A binder for this site on a periplasmic heavy metal sensor from Sulfurimonas had to cover a greasy helical patch while accommodating the charged side chains and exposed backbone of neighbouring loops. The binder was a nanobody, and both chains are numbered sequentially. All structures and binding outcomes here were predicted, with no experimental measurements behind them.

Target sequence: MKKTLLTLLTATMLLTGVSTLLNANQGDKAAKPFLIQGKLPHLTMMVKILWDDEDLALTPEQKTKLLTIRKHTMGTAKTLKIQIIKLENEVVKRSNENAKPASLKALVDDIAKLRAEATMVHLDCIYDTRMILSEDQLYVVE

Starting nanobody: QVQLQESGGGLVQAGGSLRLSCAASGNIRDLNIMGWYRQAPGKEREFVAAIKRSGSTYYADSVKGRFTISRDNAKNTVYLQMNSLKPEDTAVYYCASGGWIYWGQGTQVTVSS

In the starting model, the binder's Ile33, Tyr37, Phe47, Tyr58 and Trp100 covered the target's helical Met45, Met46, Ile49 and Leu50. Its CDR3 also lay along the target loop from Gly38 to His42. Each design was compared with the parent sequence, the best one up to that point.

Lys52Pro, in CDR2, lowered predicted affinity. The lysine had formed salt bridges with the target's Asp53 and Asp55, whereas proline rested against target Leu50 in a shifted pose. New hydrogen bonds from the binder's Asn32 and Ser54 apparently could not make up for the lost charge pairing.

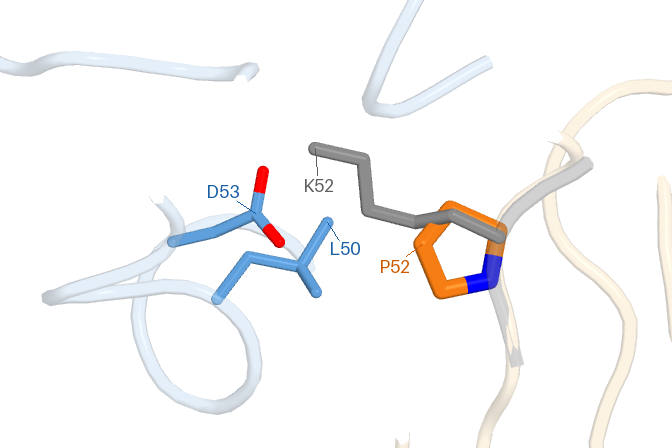
Lys52Pro near target Leu50 and Asp53, with the old binder laid onto the new pose; old side chains are gray, new ones orange and target residues blue. Here and below, any dashes link polar atoms that lie close in one sampled model; the description keeps to bonds found in a majority of the models.

Ile101Val, in CDR3, left predicted affinity essentially unchanged. The shorter side chain gave up target Gly38 but still lay against Lys39, Leu40 and Pro41, suggesting that the extra carbon mattered little. The starting sequence remained the parent.

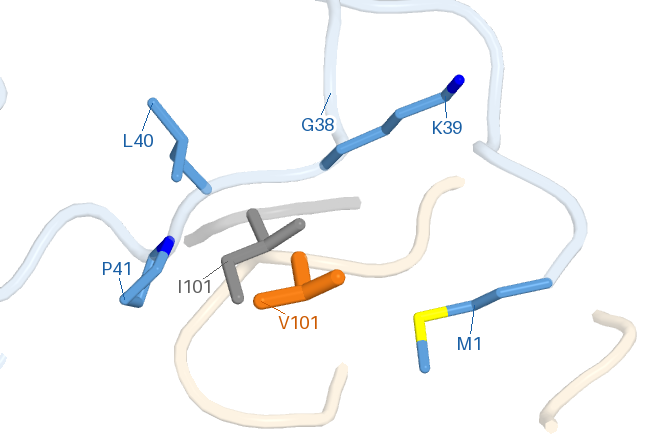
Ile101Val beside the target loop from Gly38 to Pro41.

Gly99Ala/Ile101Val, both in CDR3, outperformed the parent in silico. Ala99 kept glycine's backbone hydrogen bond to target His42 and added packing against target Glu142, while Val101 touched target Lys39 and Pro41. Since valine alone had been neutral, alanine was the likely source of the gain, perhaps by filling a small gap and stiffening the loop. This became the parent sequence.

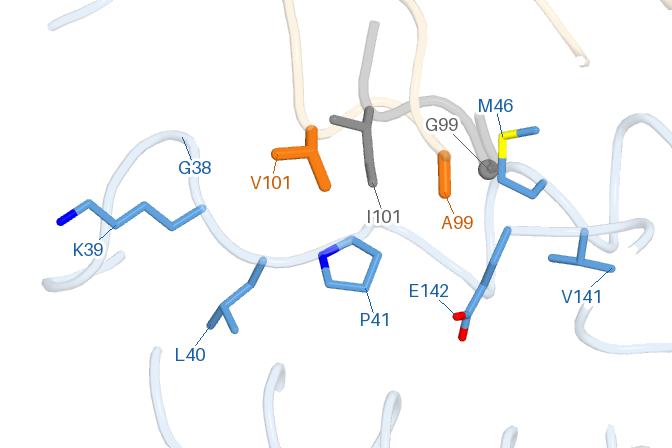
Gly99Ala/Ile101Val with target Lys39, Pro41, Met46 and Glu142.

With Arg29Tyr/Lys52Asn, predicted affinity fell sharply. In CDR1, Arg29 had leaned on target Tyr139, but tyrosine found no stable partner. Asn52 hydrogen-bonded to target Asp53 yet, being neutral, could form neither salt bridge. Either loss could have contributed.

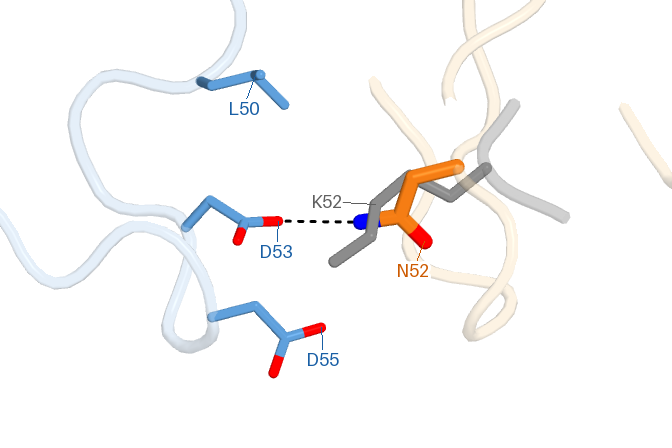
Lys52Asn with target Leu50, Asp53 and Asp55.

Ile33Ala/Tyr58Phe was expected to be a much weaker binder. Ile33 in CDR1 had covered target Met46 and Leu50, while alanine only grazed Met46. Phe58 in CDR2 preserved the ring's packing on target Ile49 and Leu50 but lacked the hydroxyl that had bonded to Asp53. The nonpolar and polar losses could not be weighed separately.

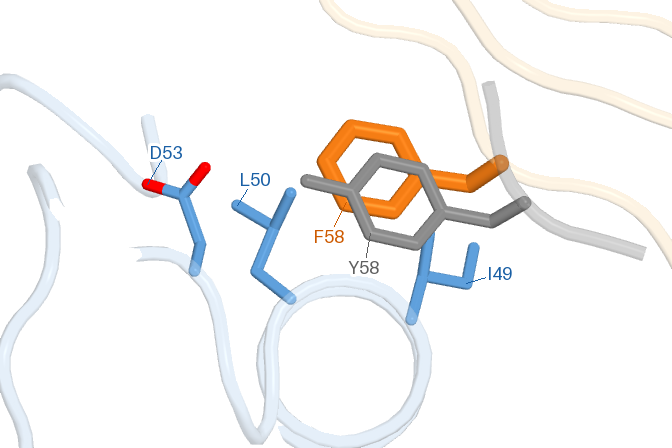
Tyr58Phe with target Ile49, Leu50 and Asp53.

Lys52Tyr/Trp100Gln underperformed badly in silico. The complex could not be modelled with confidence, so the new contacts were unknown. The mutations removed both the charge facing the target's aspartates and the CDR3 indole that had spanned target His42, Met45, Met46 and Ile49, a largely nonpolar surface probably ill suited to glutamine.

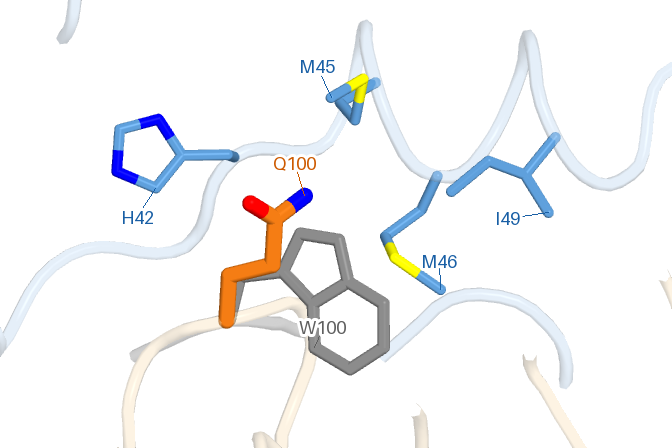
Trp100Gln with target His42, Met45, Met46 and Ile49.

Lys52His/Ala99Val was expected to hurt binding severely, and no reliable pose emerged. Histidine is shorter than lysine and mostly uncharged, making it a doubtful partner for the aspartates. Valine may also have crowded the backbone hydrogen bond to target His42.

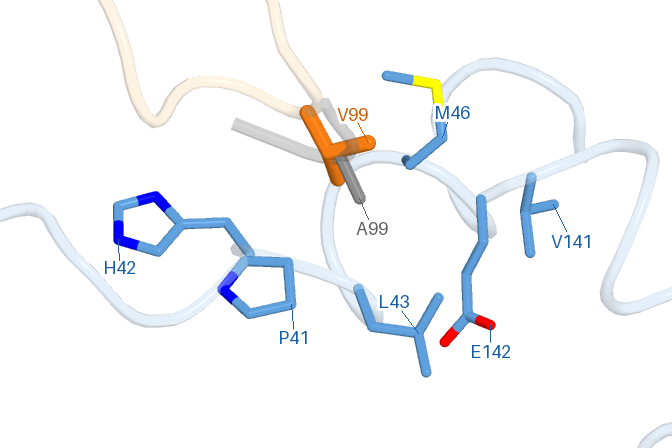
Ala99Val with target Pro41, His42, Met46 and Glu142.

Trp100Ile reduced predicted affinity. Isoleucine lost tryptophan's contacts on the target helix and touched target Glu142 instead. As the binder moved, its Val101 left the target loop and its framework Glu44 lost a salt bridge to target Lys81. Hydrophobicity alone seemed insufficient at position 100.

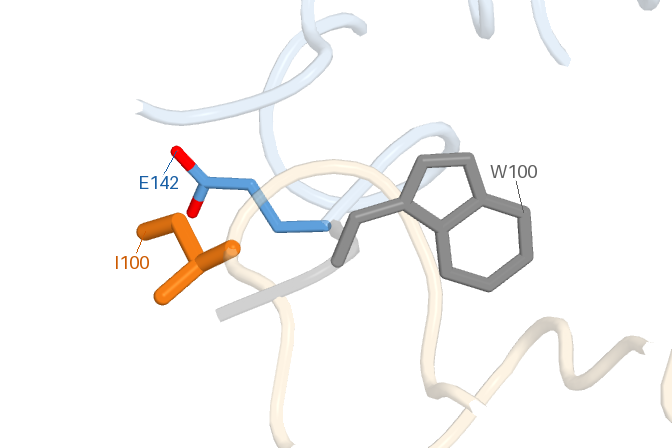
Trp100Ile near target Glu142, with the old binder laid onto the new pose.

Lys52Trp made for a far weaker predicted binder, with no trustworthy placement on the target. As the only mutation, it showed that replacing this lysine was enough to unsettle the model, plausibly because a bulky neutral ring could not pair with target Asp53 and Asp55.

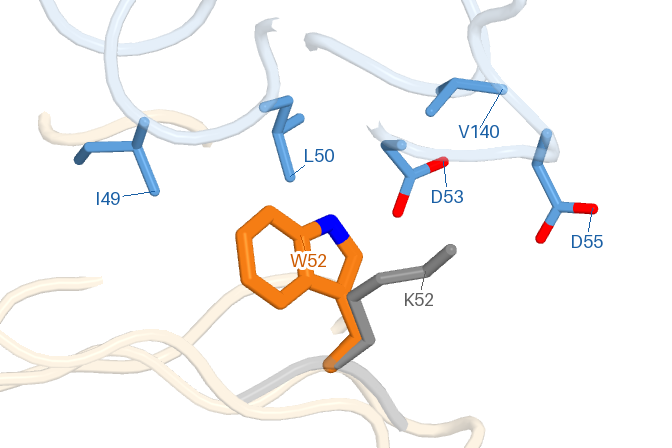
Lys52Trp laid onto the parent's pose, near target Leu50, Asp53 and Asp55.

Trp100Phe underperformed the parent in silico. The pose held, and phenylalanine still covered target His42, Met45 and Met46, but it no longer reached Ile49. The breadth of the indole therefore appeared to matter, beyond its being aromatic.

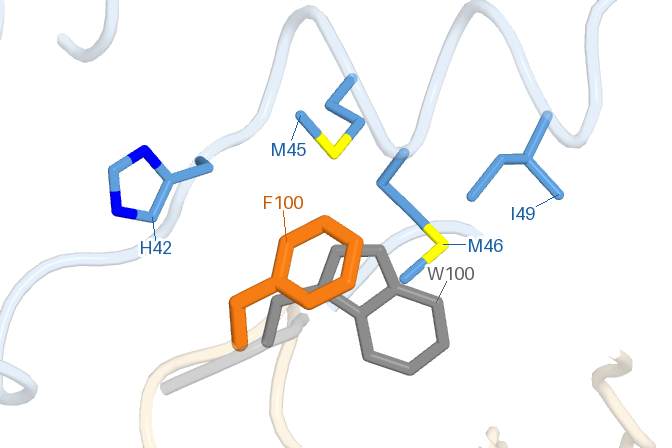
Trp100Phe with target His42, Met45, Met46 and Ile49.

Predicted affinity dropped steeply with Ala99Arg/Val101Leu. Arg99 reached target Met46 and Val141 and bonded to the backbone of Glu142, but alanine's hydrogen bond to target His42 was gone. Leu101 lost valine's packing on target Lys39 and Pro41 and merely brushed that loop. The new contacts seemed to come at the expense of CDR3's fit.

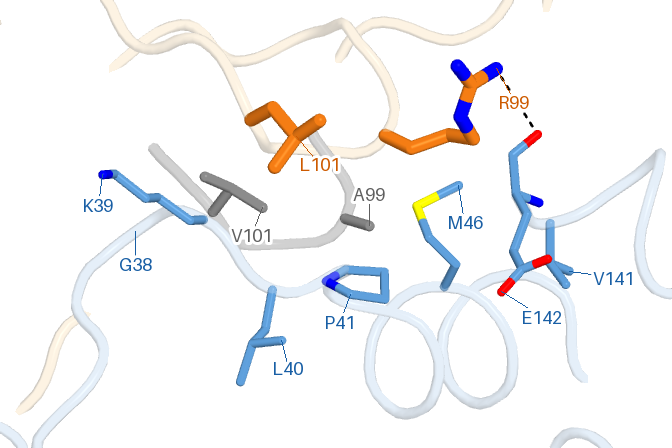
Ala99Arg/Val101Leu with target Lys39, Pro41, Met46, Val141 and Glu142.

Ala50Gly/Val101Phe was expected to weaken binding greatly. In CDR2, glycine lost alanine's faint touch on target Ile49. Phe101 left the target loop for His42, Met45 and Met46, while the binder's Trp100 moved off those residues to target Pro41. The new ring appeared to compete for tryptophan's place, although glycine's share was not isolated.

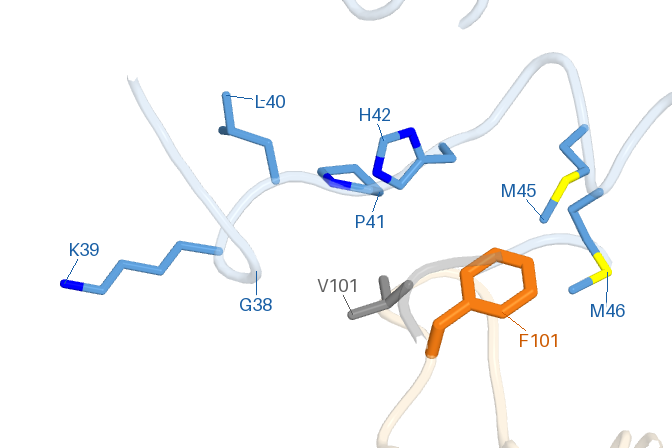
Val101Phe with target Lys39, Pro41, His42, Met45 and Met46.

Arg29Ser/Ala99Leu fell far behind the parent in silico. Serine lost arginine's contact with target Tyr139. Leu99 kept the backbone bond to target His42 and extended its packing to Pro41, Met46 and Val141, while the binder's Lys52 stopped packing on target Asp53. The added contacts did not explain the decline, which could have come from either mutation.

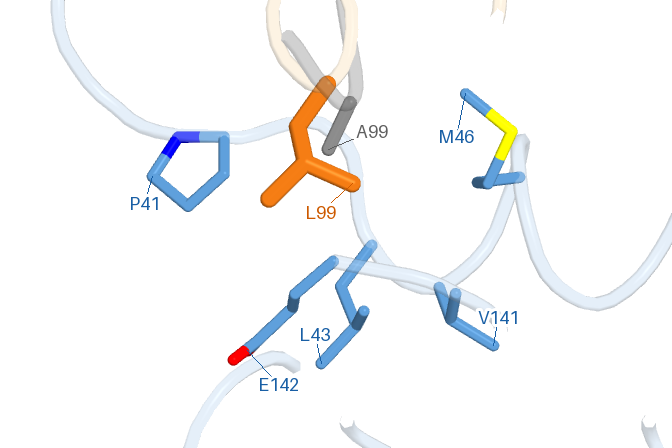
Ala99Leu with target Pro41, Met46, Val141 and Glu142.

Asn32Arg, in CDR1, raised predicted affinity. Asparagine had only skimmed target Tyr139 and Val140. Arginine packed against Tyr139 and hydrogen-bonded to the backbone of both Tyr139 and Glu142. Its length and hydrogen-bond donors probably suited the exposed backbone oxygens at the end of the target chain. This design became the parent sequence.

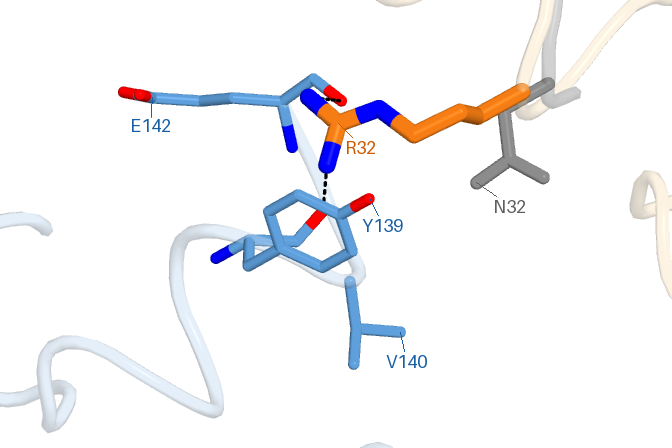
Asn32Arg with target Tyr139, Val140 and Glu142.

Ala50Ser/Tyr58Val was predicted to bind much more weakly, and its pose was uncertain. Valine lacked the ring and hydroxyl with which Tyr58 had engaged target Ile49, Leu50 and Asp53. Serine also introduced polarity at a position that had bordered target Ile49, so both mutations were plausible causes.

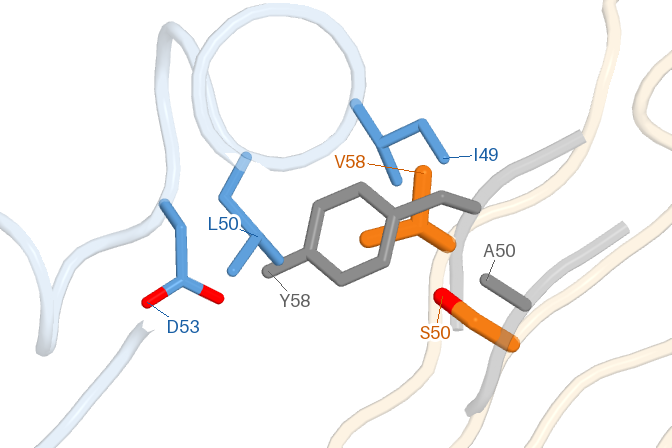
Ala50Ser/Tyr58Val with target Ile49, Leu50 and Asp53.

Arg53Trp/Val101Ile was expected to be a stronger binder. Ile101 regained target Gly38 while retaining Lys39, Leu40 and Pro41. At binder position 53 in CDR2, neither arginine nor tryptophan touched the target consistently. Because isoleucine and valine had earlier been interchangeable, the contacts did not fully explain the gain. Both mutations were carried into the new parent sequence.

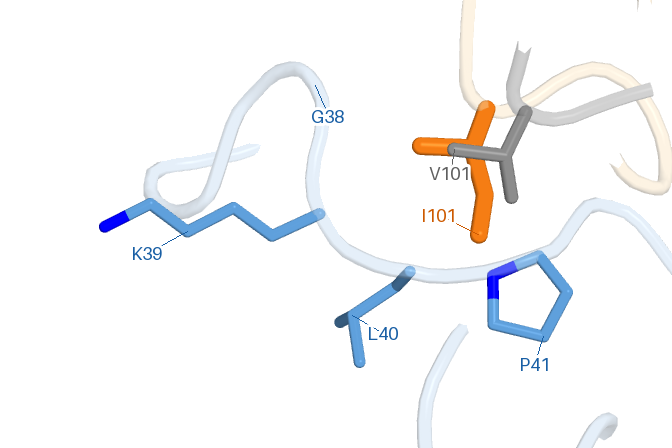
Val101Ile beside target Gly38, Lys39, Leu40 and Pro41.

Arg32His/Ala50Asp caused a large fall in predicted affinity and gave no dependable complex. Histidine was probably too short to reproduce arginine's bonds to the backbone of target Tyr139 and Glu142. Aspartate may also have put an unpaired charge beside target Ile49.

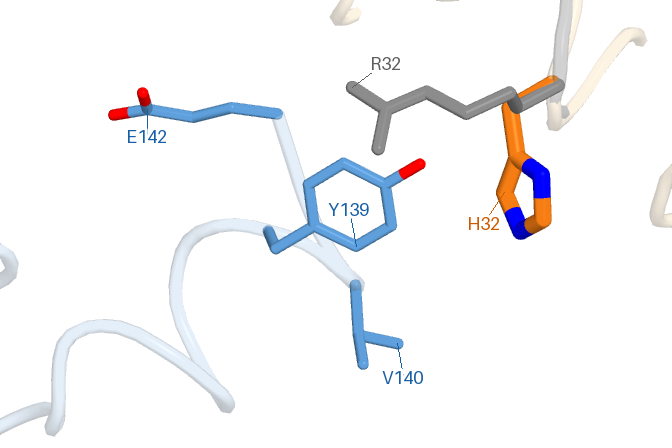
Arg32His laid onto the parent's pose, near target Tyr139, Val140 and Glu142.

Ala99Asp/Trp100Asp performed far worse in silico, again without a credible pose. Adjacent carboxylates replaced the methyl and indole that had packed around target Pro41, Met45, Met46 and Ile49. Stripping water from those charges against a nonpolar surface would likely have been costly.

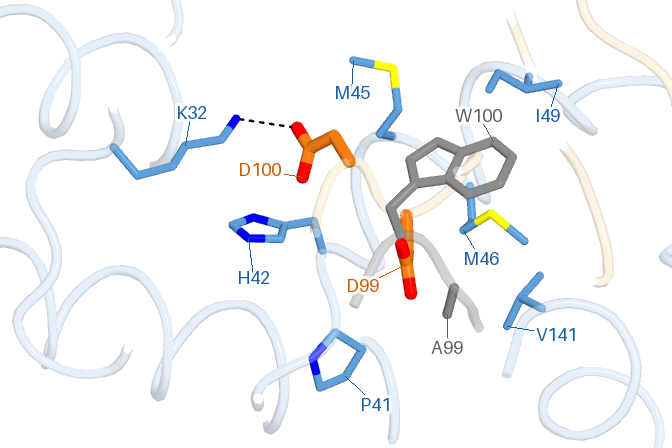
Ala99Asp/Trp100Asp with target Pro41, His42, Met45, Met46 and Ile49.

The best design overall carried Asn32Arg/Arg53Trp/Gly99Ala, with position 101 back at its original isoleucine. Its interface was modelled confidently, and it was expected to be a much stronger binder than the starting nanobody.

Final nanobody: QVQLQESGGGLVQAGGSLRLSCAASGNIRDLRIMGWYRQAPGKEREFVAAIKWSGSTYYADSVKGRFTISRDNAKNTVYLQMNSLKPEDTAVYYCASGAWIYWGQGTQVTVSS

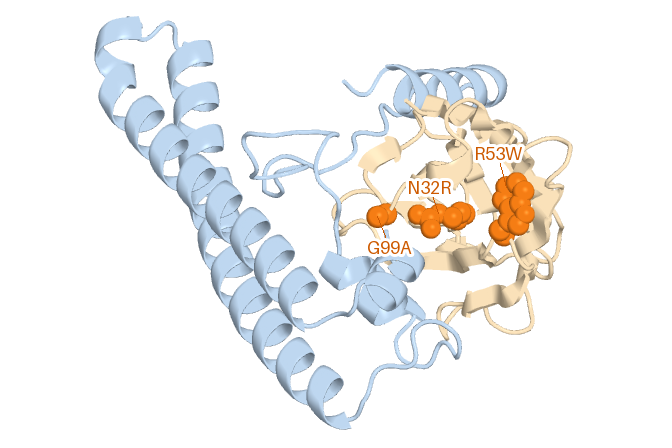
The final complex, with the target pale blue, the binder pale orange and side chains that differ from the start as orange spheres.

The predictions favored a broad aromatic core, with the binder's Trp100 spanning target His42, Met45, Met46 and Ile49. Alanine suited binder position 99, preserving the backbone bond to target His42, and isoleucine or valine suited position 101 along the target loop. At the edges, they favored the binder's Lys52 facing target Asp53 and Asp55, and its Arg32 reaching the backbone of target Tyr139 and Glu142. The binder's Ile33, Ala50 and Tyr58 looked worth keeping, though they were only mutated in pairs. Its framework Tyr37, Glu44 and Phe47 made contacts that went untested, and the role of its Trp53 remained unexplained.

The models argued most directly against losing the charge at binder position 52 or shrinking Trp100. With less certainty, since those mutations came in pairs, they also disfavored anything larger than alanine at 99, leucine or phenylalanine at 101, and polar or acidic side chains against the target's nonpolar helical face.